Researcher: The target is the polymerase beta nucleotidyltransferase domain-containing protein from the Microgenomates group: MKNPISQNTINKITSLLASEKEIISAYVFGSRAKGKETKSSDLDIGILCLEKSAVNQRRLATDIQKLISGTETDVVLADLSNNPLLLIQIINGNLIYEKNSRERTNLESRVLFSYEDSKHFRNIKKFYLEKSFKEGIYAY

The starting minibinder is: SLRALFRLFKERGLLENYPSWREEEREAVESALREIAESSDDEMVRPVARKLLQILRELLEEDEQ

Predicted structure:
Amino acid sequence: MKNPISQNTINKITSLLASEKEIISAYVFGSRAKGKETKSSDLDIGILCLEKSAVNQRRLATDIQKLISGTETDVVLADLSNNPLLLIQIINGNLIYEKNSRERTNLESRVLFSYEDSKHFRNIKKFYLEKSFKEGIYAY
Amino acid sequence: SLRALFRLFKERGLLENYPSWREEEREAVESALREIAESSDDEMVRPVARKLLQILRELLEEDEQ
């Protein structure tokens, strides 16, 4: 499925994002990545940075929405402190901005490894919850 | 172990000095990424692992020239 954002609009978004030195990369993700079950008016943009507290997400989302007329746009600003499940979904999206290839690829590798690391802990937690249920001991 | 390798890359960044890493470390990283790319049942990680593996190999080819 093709990117619903025109190249002219993408260029405007990249100019906006390039003015924020903390922003490393941006992607169209979410239901677009799955291809079929999209709300016709929703667009999800995931933006990765090194330290999200240094970026005003509300202002950024407002500015991006002004550039994308006619489509309701959700902007998610994230860094490595965010849920790894969210992060892996973002980087599997369609890349629309990168500060440079080296920094984007380094950050994506850290997302992958954070996600794989978190799977190990999720499996341990699932094991103990299932054990507690079988033994009549519920998680507190 | 795979977990130890992931912690190492989380701390060092993957591309910073990759061509200058010890051969054993590079082989372990590429083996882990190849296993994920080819054998993981998690569809979220296979494309990312494949992308990273290709980039690491390209970095080594550039360094050899």

Modeller: The structures and binding outcomes here are all predictions, with no measurements behind them.

Researcher: Imagine a variant that differs from the start only by D42M and V48S. How would its affinity compare?

Modeller: Predicted affinity is comparable, so the start remains the working design. The binder's loop residue Asp42 gives up a hydrogen bond to target Tyr115 and a salt bridge to Lys119. In helix 4, serine loses valine's packing against target Ile91 and Leu112. The binder shifts and makes new hydrophobic contacts, which may compensate.

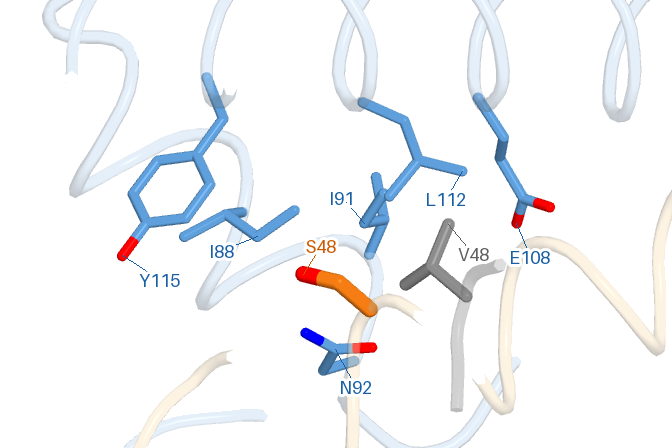
V48S near target Ile91, Leu112 and Tyr115, with the old side chain gray, the new one orange and target residues blue. Each close-up shows one of several predicted models, with close polar atoms joined by dashes; only those that persist from model to model count as bonds in the text.

Researcher: If we introduce G13S and D42N, should we expect improvement?

Modeller: No, expect no meaningful change. Both sit in loops. Serine, like glycine, only grazes target Asn106. Asparagine keeps the hydrogen bond to target Tyr115 without the Lys119 salt bridge, suggesting that this charge pair is dispensable here.

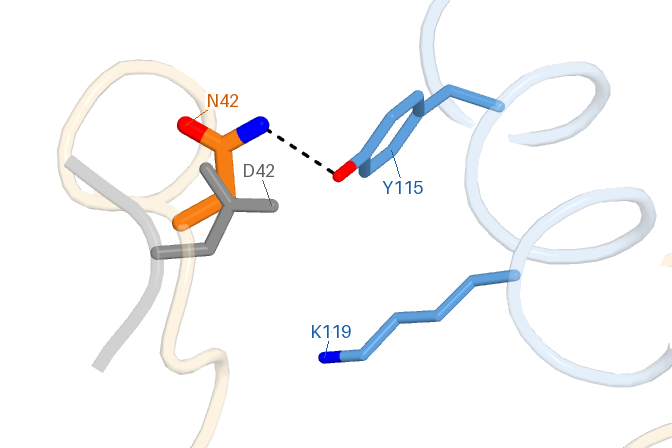
D42N beside target Tyr115 and Lys119.

Researcher: Should L15A with L56G be avoided?

Modeller: Not necessarily; the pair is predicted to be neutral. In helix 2, alanine keeps the backbone hydrogen bond to target Arg102 and the packing against Thr105, but loses Asn106. Binder position 56, in helix 4, has no lasting target contact either way.

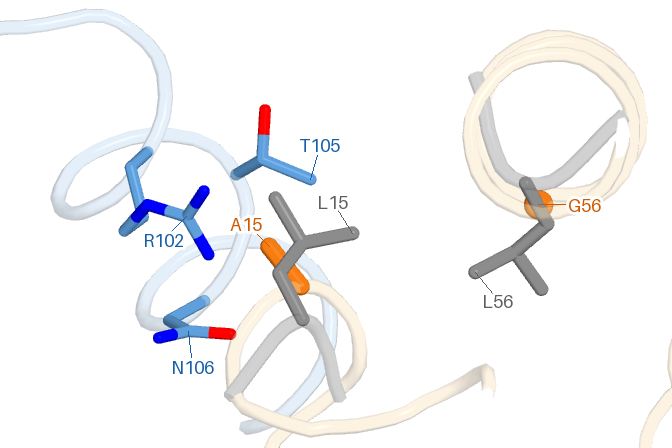
L15A and L56G with target Arg102, Thr105 and Asn106.

Researcher: Is binding worse or better with K10R and L15T?

Modeller: Neither; predicted binding is about the same. In helix 1, arginine trades a hydrogen bond with target Arg110 for a salt bridge to Asp117. Threonine behaves like the earlier alanine, keeping target Arg102 and Thr105 while releasing Asn106.

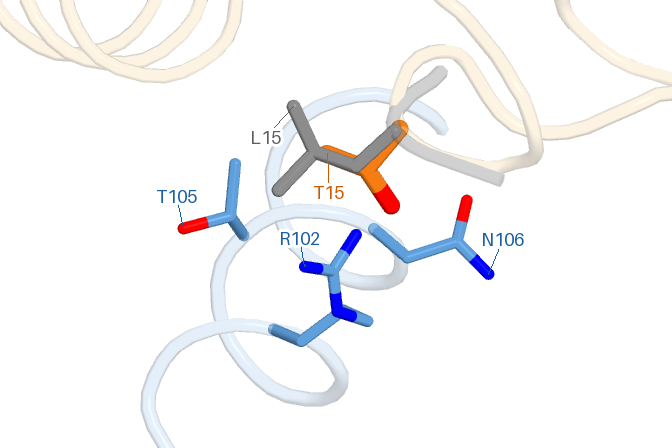
L15T beside target Arg102, Thr105 and Asn106.

Researcher: Verdict on F9V and A49V?

Modeller: Neutral, by prediction. The pose moves, and the smaller valine in helix 1 still reaches target Phe113. In helix 4, binder Ala49 only brushes target Leu112, and its replacement finds no stable partner.

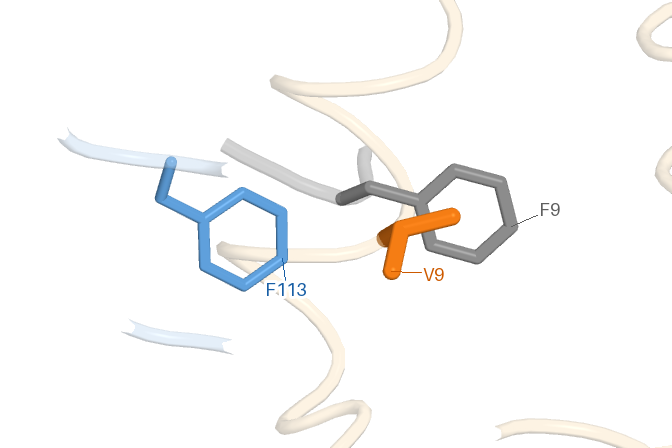
F9V against target Phe113, with the old binder laid onto the new pose.

Researcher: Imagine the working design with only L15M and L33E changed. How would its affinity compare?

Modeller: Predicted affinity is lower, and the variant cannot be placed reliably, so its contacts are unknown. Originally, binder Leu15 rests against target Thr105 and Asn106, and Leu33 in helix 3 against target Phe113. A charge beside that aromatic ring is a plausible cause, since position 15 tolerates other substitutions, but methionine could contribute.

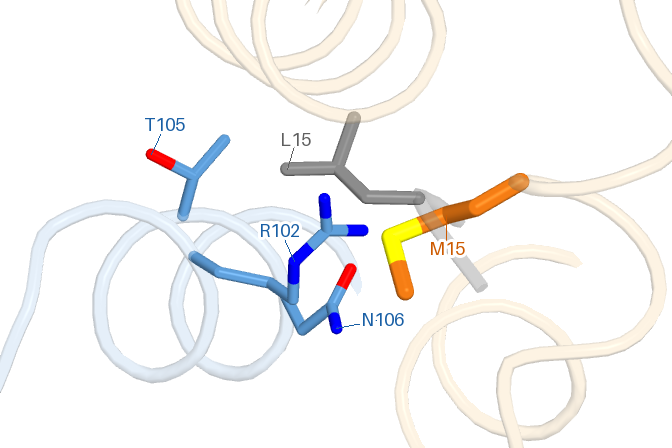
L15M near target Arg102, Thr105 and Asn106, with the variant laid onto the earlier pose.

Researcher: Should we expect improvement from K10Q and E16Q?

Modeller: No, expect little change. Binder Gln10 only grazes target Arg110, losing the hydrogen bond. In helix 2, Gln16 exchanges a hydrogen bond to target Asn106 for packing against Arg102. Neither bond appears essential.

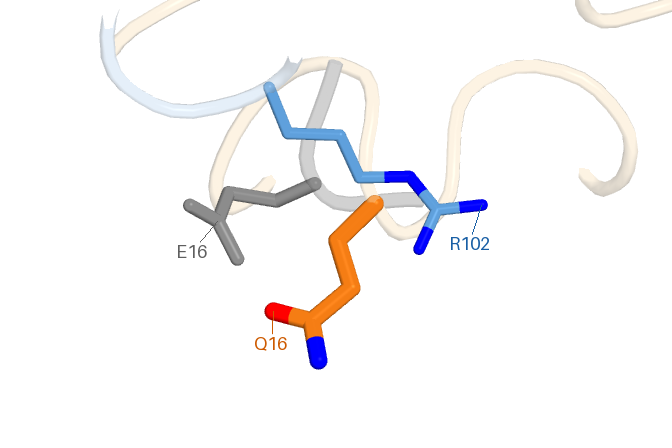
E16Q beside target Arg102, with the old binder laid onto the new pose.

Researcher: Should R3M with F6Y be avoided?

Modeller: Not necessarily; the computed effect is neutral, and the start is still the working design. In helix 1, methionine keeps arginine's packing against target His120 but cannot form its salt bridge to Asp117. Tyrosine lies against target Asp117 instead of Phe113 and Glu116. A new salt bridge from binder Glu16 to target Arg102 may offset the losses.

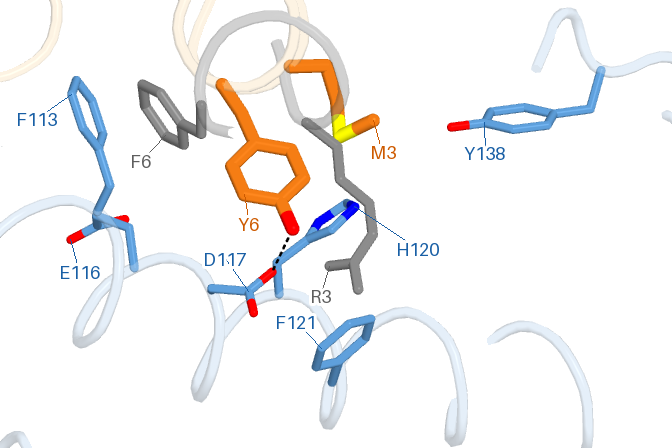
F6Y and R3M among target Phe113, Glu116, Asp117 and His120.

Researcher: Is binding worse or better with R12K and E62R?

Modeller: Far better in the prediction, and this becomes the working design. Near the end of helix 4, Glu62 has no steady partner, whereas arginine hydrogen-bonds to target Thr105 and lies against Arg102 despite their like charges. The pose shifts, bringing binder Phe6, Leu15 and Val48 against target Leu112, Phe113 and Tyr115, respectively. Position 12 in helix 1 stays off the interface, so arginine's reach and hydrogen bonding are the likelier explanation, though neither mutation is tried alone.

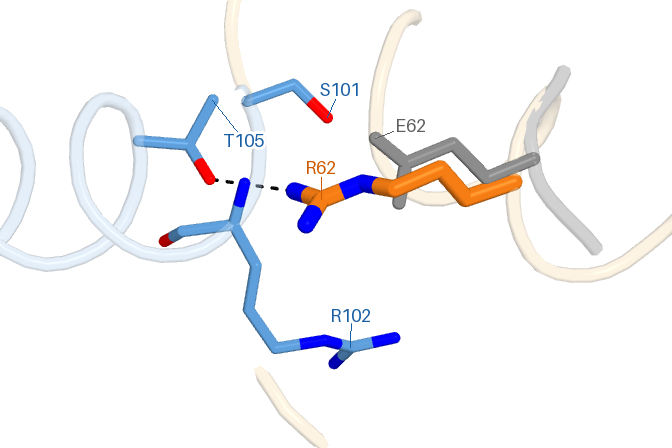
E62R with target Ser101, Arg102 and Thr105, with the old binder laid onto the new pose.

Researcher: Verdict on Q54M and E58Q?

Modeller: Strongly detrimental, as modelled. Both lie in helix 4, where position 54 engages nothing before or after. Binder Glu58 forms a salt bridge with target Arg104 and touches Thr105. Glutamine, similar in size but uncharged, loses both as the pose moves, suggesting that the negative charge matters.

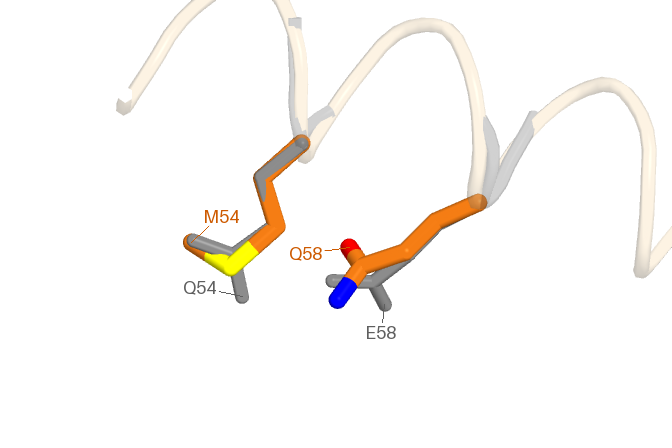
E58Q and Q54M, with the old binder laid onto the new pose and no target residue close enough to draw.

Researcher: Picture a variant with just N17R and I55V added. How would its affinity compare?

Modeller: Expected affinity is much lower. Position 17 in helix 2 makes no lasting contact either way. In helix 4, Ile55 fits against target Glu108 and Ser109, which valine, one carbon smaller, hardly reaches. That looser fit may explain the drop.

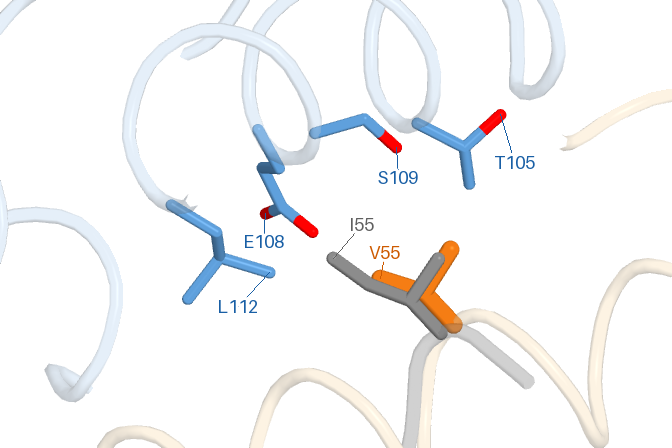
I55V facing target Thr105, Glu108, Ser109 and Leu112.

Researcher: If we introduce R3Y and E58M, should the binder improve?

Modeller: No, expect a steep decline. Tyrosine loses arginine's hydrogen bond to target His120 and only skims Asp117. Methionine cannot keep the salt bridge to target Arg104, and the binder shifts, pulling its Lys10 off target Phe113 and Asp117. Either mutation could contribute.

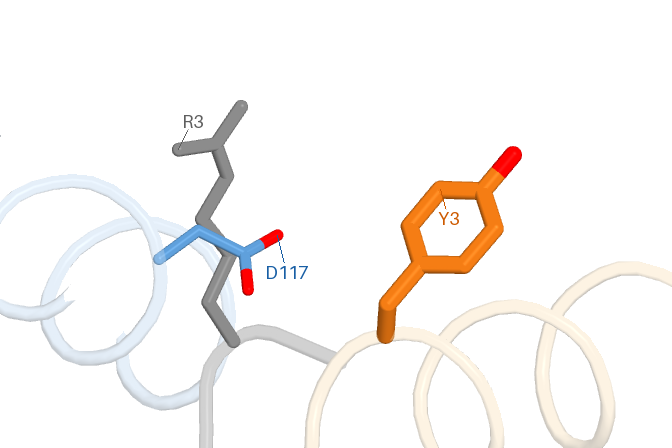
R3Y near target Asp117, with the old binder laid onto the new pose.

Researcher: Should E58K with R62H be avoided?

Modeller: Yes, predicted binding drops sharply. Lysine reverses the charge that pairs with target Arg104, and the shorter histidine loses arginine's contacts with target Arg102 and Thr105. The pose changes, and neither position holds on to the target.

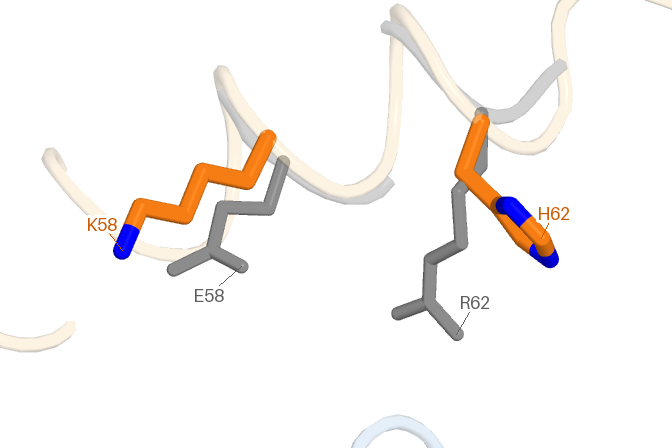
R62H and E58K, with the old binder laid onto the new pose and no target residue close enough to draw.

Researcher: Is binding worse or better with K10R and N17A?

Modeller: Better, by prediction, and both join the working design. Arginine, like lysine, lies against target Phe113 and pairs with Asp117, while binder position 17 stays off the interface. The contacts don't explain the gain. K10R also appears in an earlier neutral variant, so its partner mutation or the changed pose may matter.

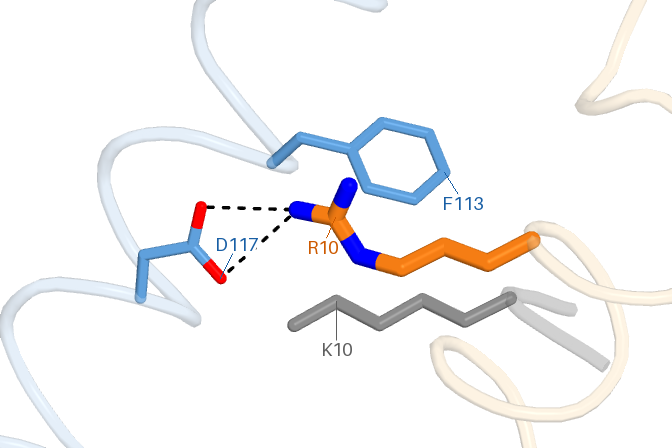
K10R beside target Phe113 and Asp117.

Researcher: Verdict on Q54G and E58Y?

Modeller: Predicted to be strongly detrimental. Binder position 54 again has no partner, though glycine may weaken the helix. Tyrosine loses the salt bridge to target Arg104, and the pose shifts. Every variant replacing binder Glu58 shares that loss and a large decline, which points to the charge pair as an anchor.

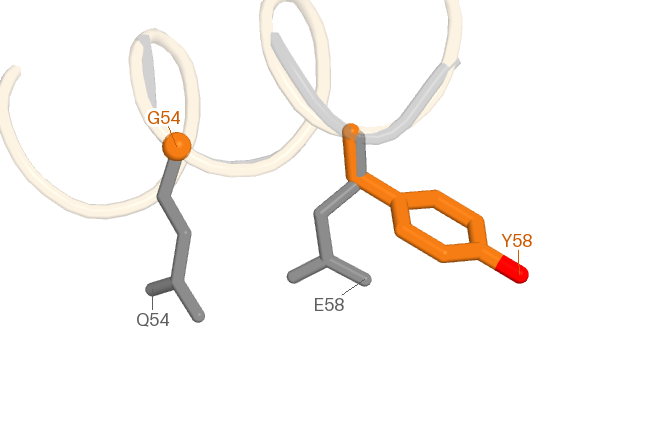
E58Y and Q54G, with the old binder laid onto the new pose and no target residue close enough to draw.

Researcher: Imagine changing only L14G and I55V. How would affinity compare?

Modeller: Computed affinity is much lower. Glycine removes the loop side chain that rests on target Phe113, and valine again loosens the fit against target Glu108. Both variants containing I55V fare badly, implicating it, although the lost leucine may also count.

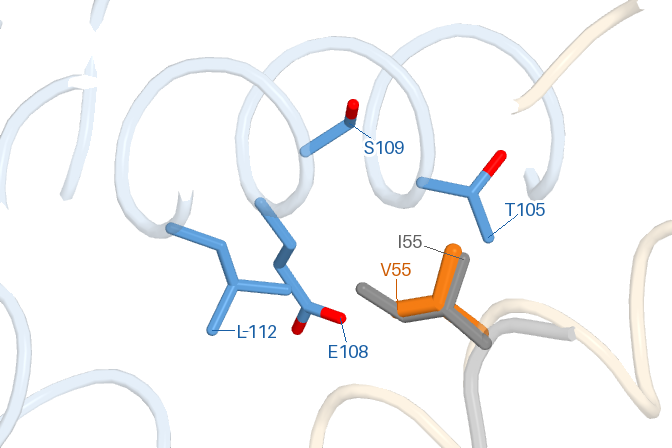
I55V near target Thr105, Glu108, Ser109 and Leu112.

Researcher: If we introduce E30L and V45A, should we expect improvement?

Modeller: Yes, improvement is expected, and this becomes the working design. Position 30 in helix 3 has no stable target contact either way. In helix 4, alanine gives up valine's faint touch on target Lys119, while nearby binder Val48 gains packing against target Leu112. The smaller residue may let the helix settle, but the two mutations' effects cannot be separated.

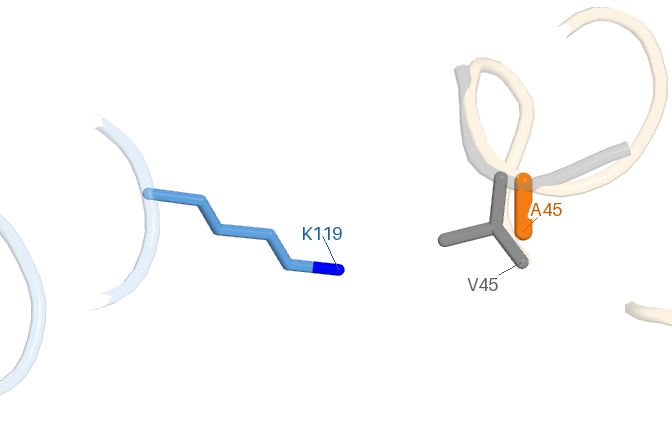
V45A near target Lys119.

Researcher: Should D41P with L59V be avoided?

Modeller: Not necessarily; the pair is modelled as neutral and is not carried forward. Loop position 41 stays off the target, and position 59 in helix 4 only brushes target Thr105 with either side chain. Small contact gains and losses elsewhere may cancel.

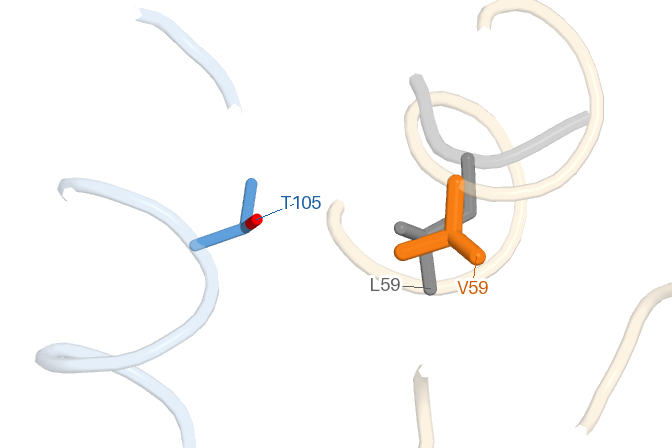
L59V beside target Thr105.

Researcher: Which design is best overall?

Modeller: The one carrying K10R, R12K, N17A, E30L, V45A and E62R. It has a confidently modelled interface and is predicted to bind far better than the start: SLRALFRLFREKGLLEAYPSWREEEREAVLSALREIAESSDDEMARPVARKLLQILRELLERDEQ

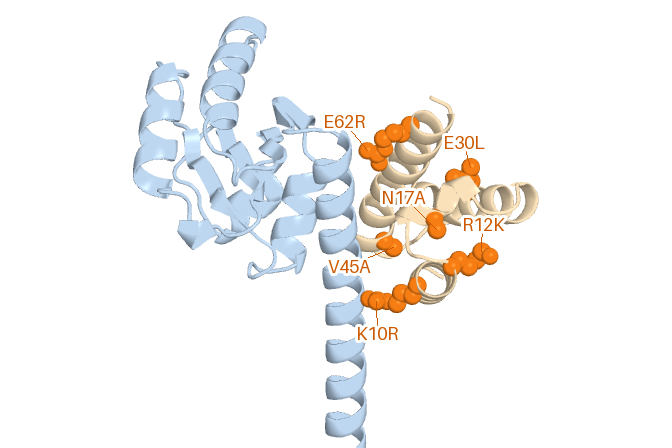
The final complex, with the target pale blue, the binder pale orange and side chains that differ from the start as orange spheres.

Researcher: What does this target want from a binder?

Modeller: The predictions favor a hydrophobic center flanked by charged contacts. The binder's aromatic Phe6 and Phe9, with Leu14 and Leu15, gather around target Phe113. Its nonpolar Met44, Val48 and Leu52 cover the patch formed by target Ile88, Leu112 and Tyr115.

Along helix 4, they favor isoleucine at 55 against target Glu108, glutamate at 58 to pair with target Arg104, and arginine at 62 to hydrogen-bond with target Ser101 and Thr105. Positive side chains at binder positions 10 and 51 pair with target Asp117 and Glu108, respectively.

They argue most consistently against replacing binder Glu58 or shortening Ile55. Glycine at 14, glutamate at 33 and histidine at 62 also look unfavorable, though each appears only once, alongside another mutation.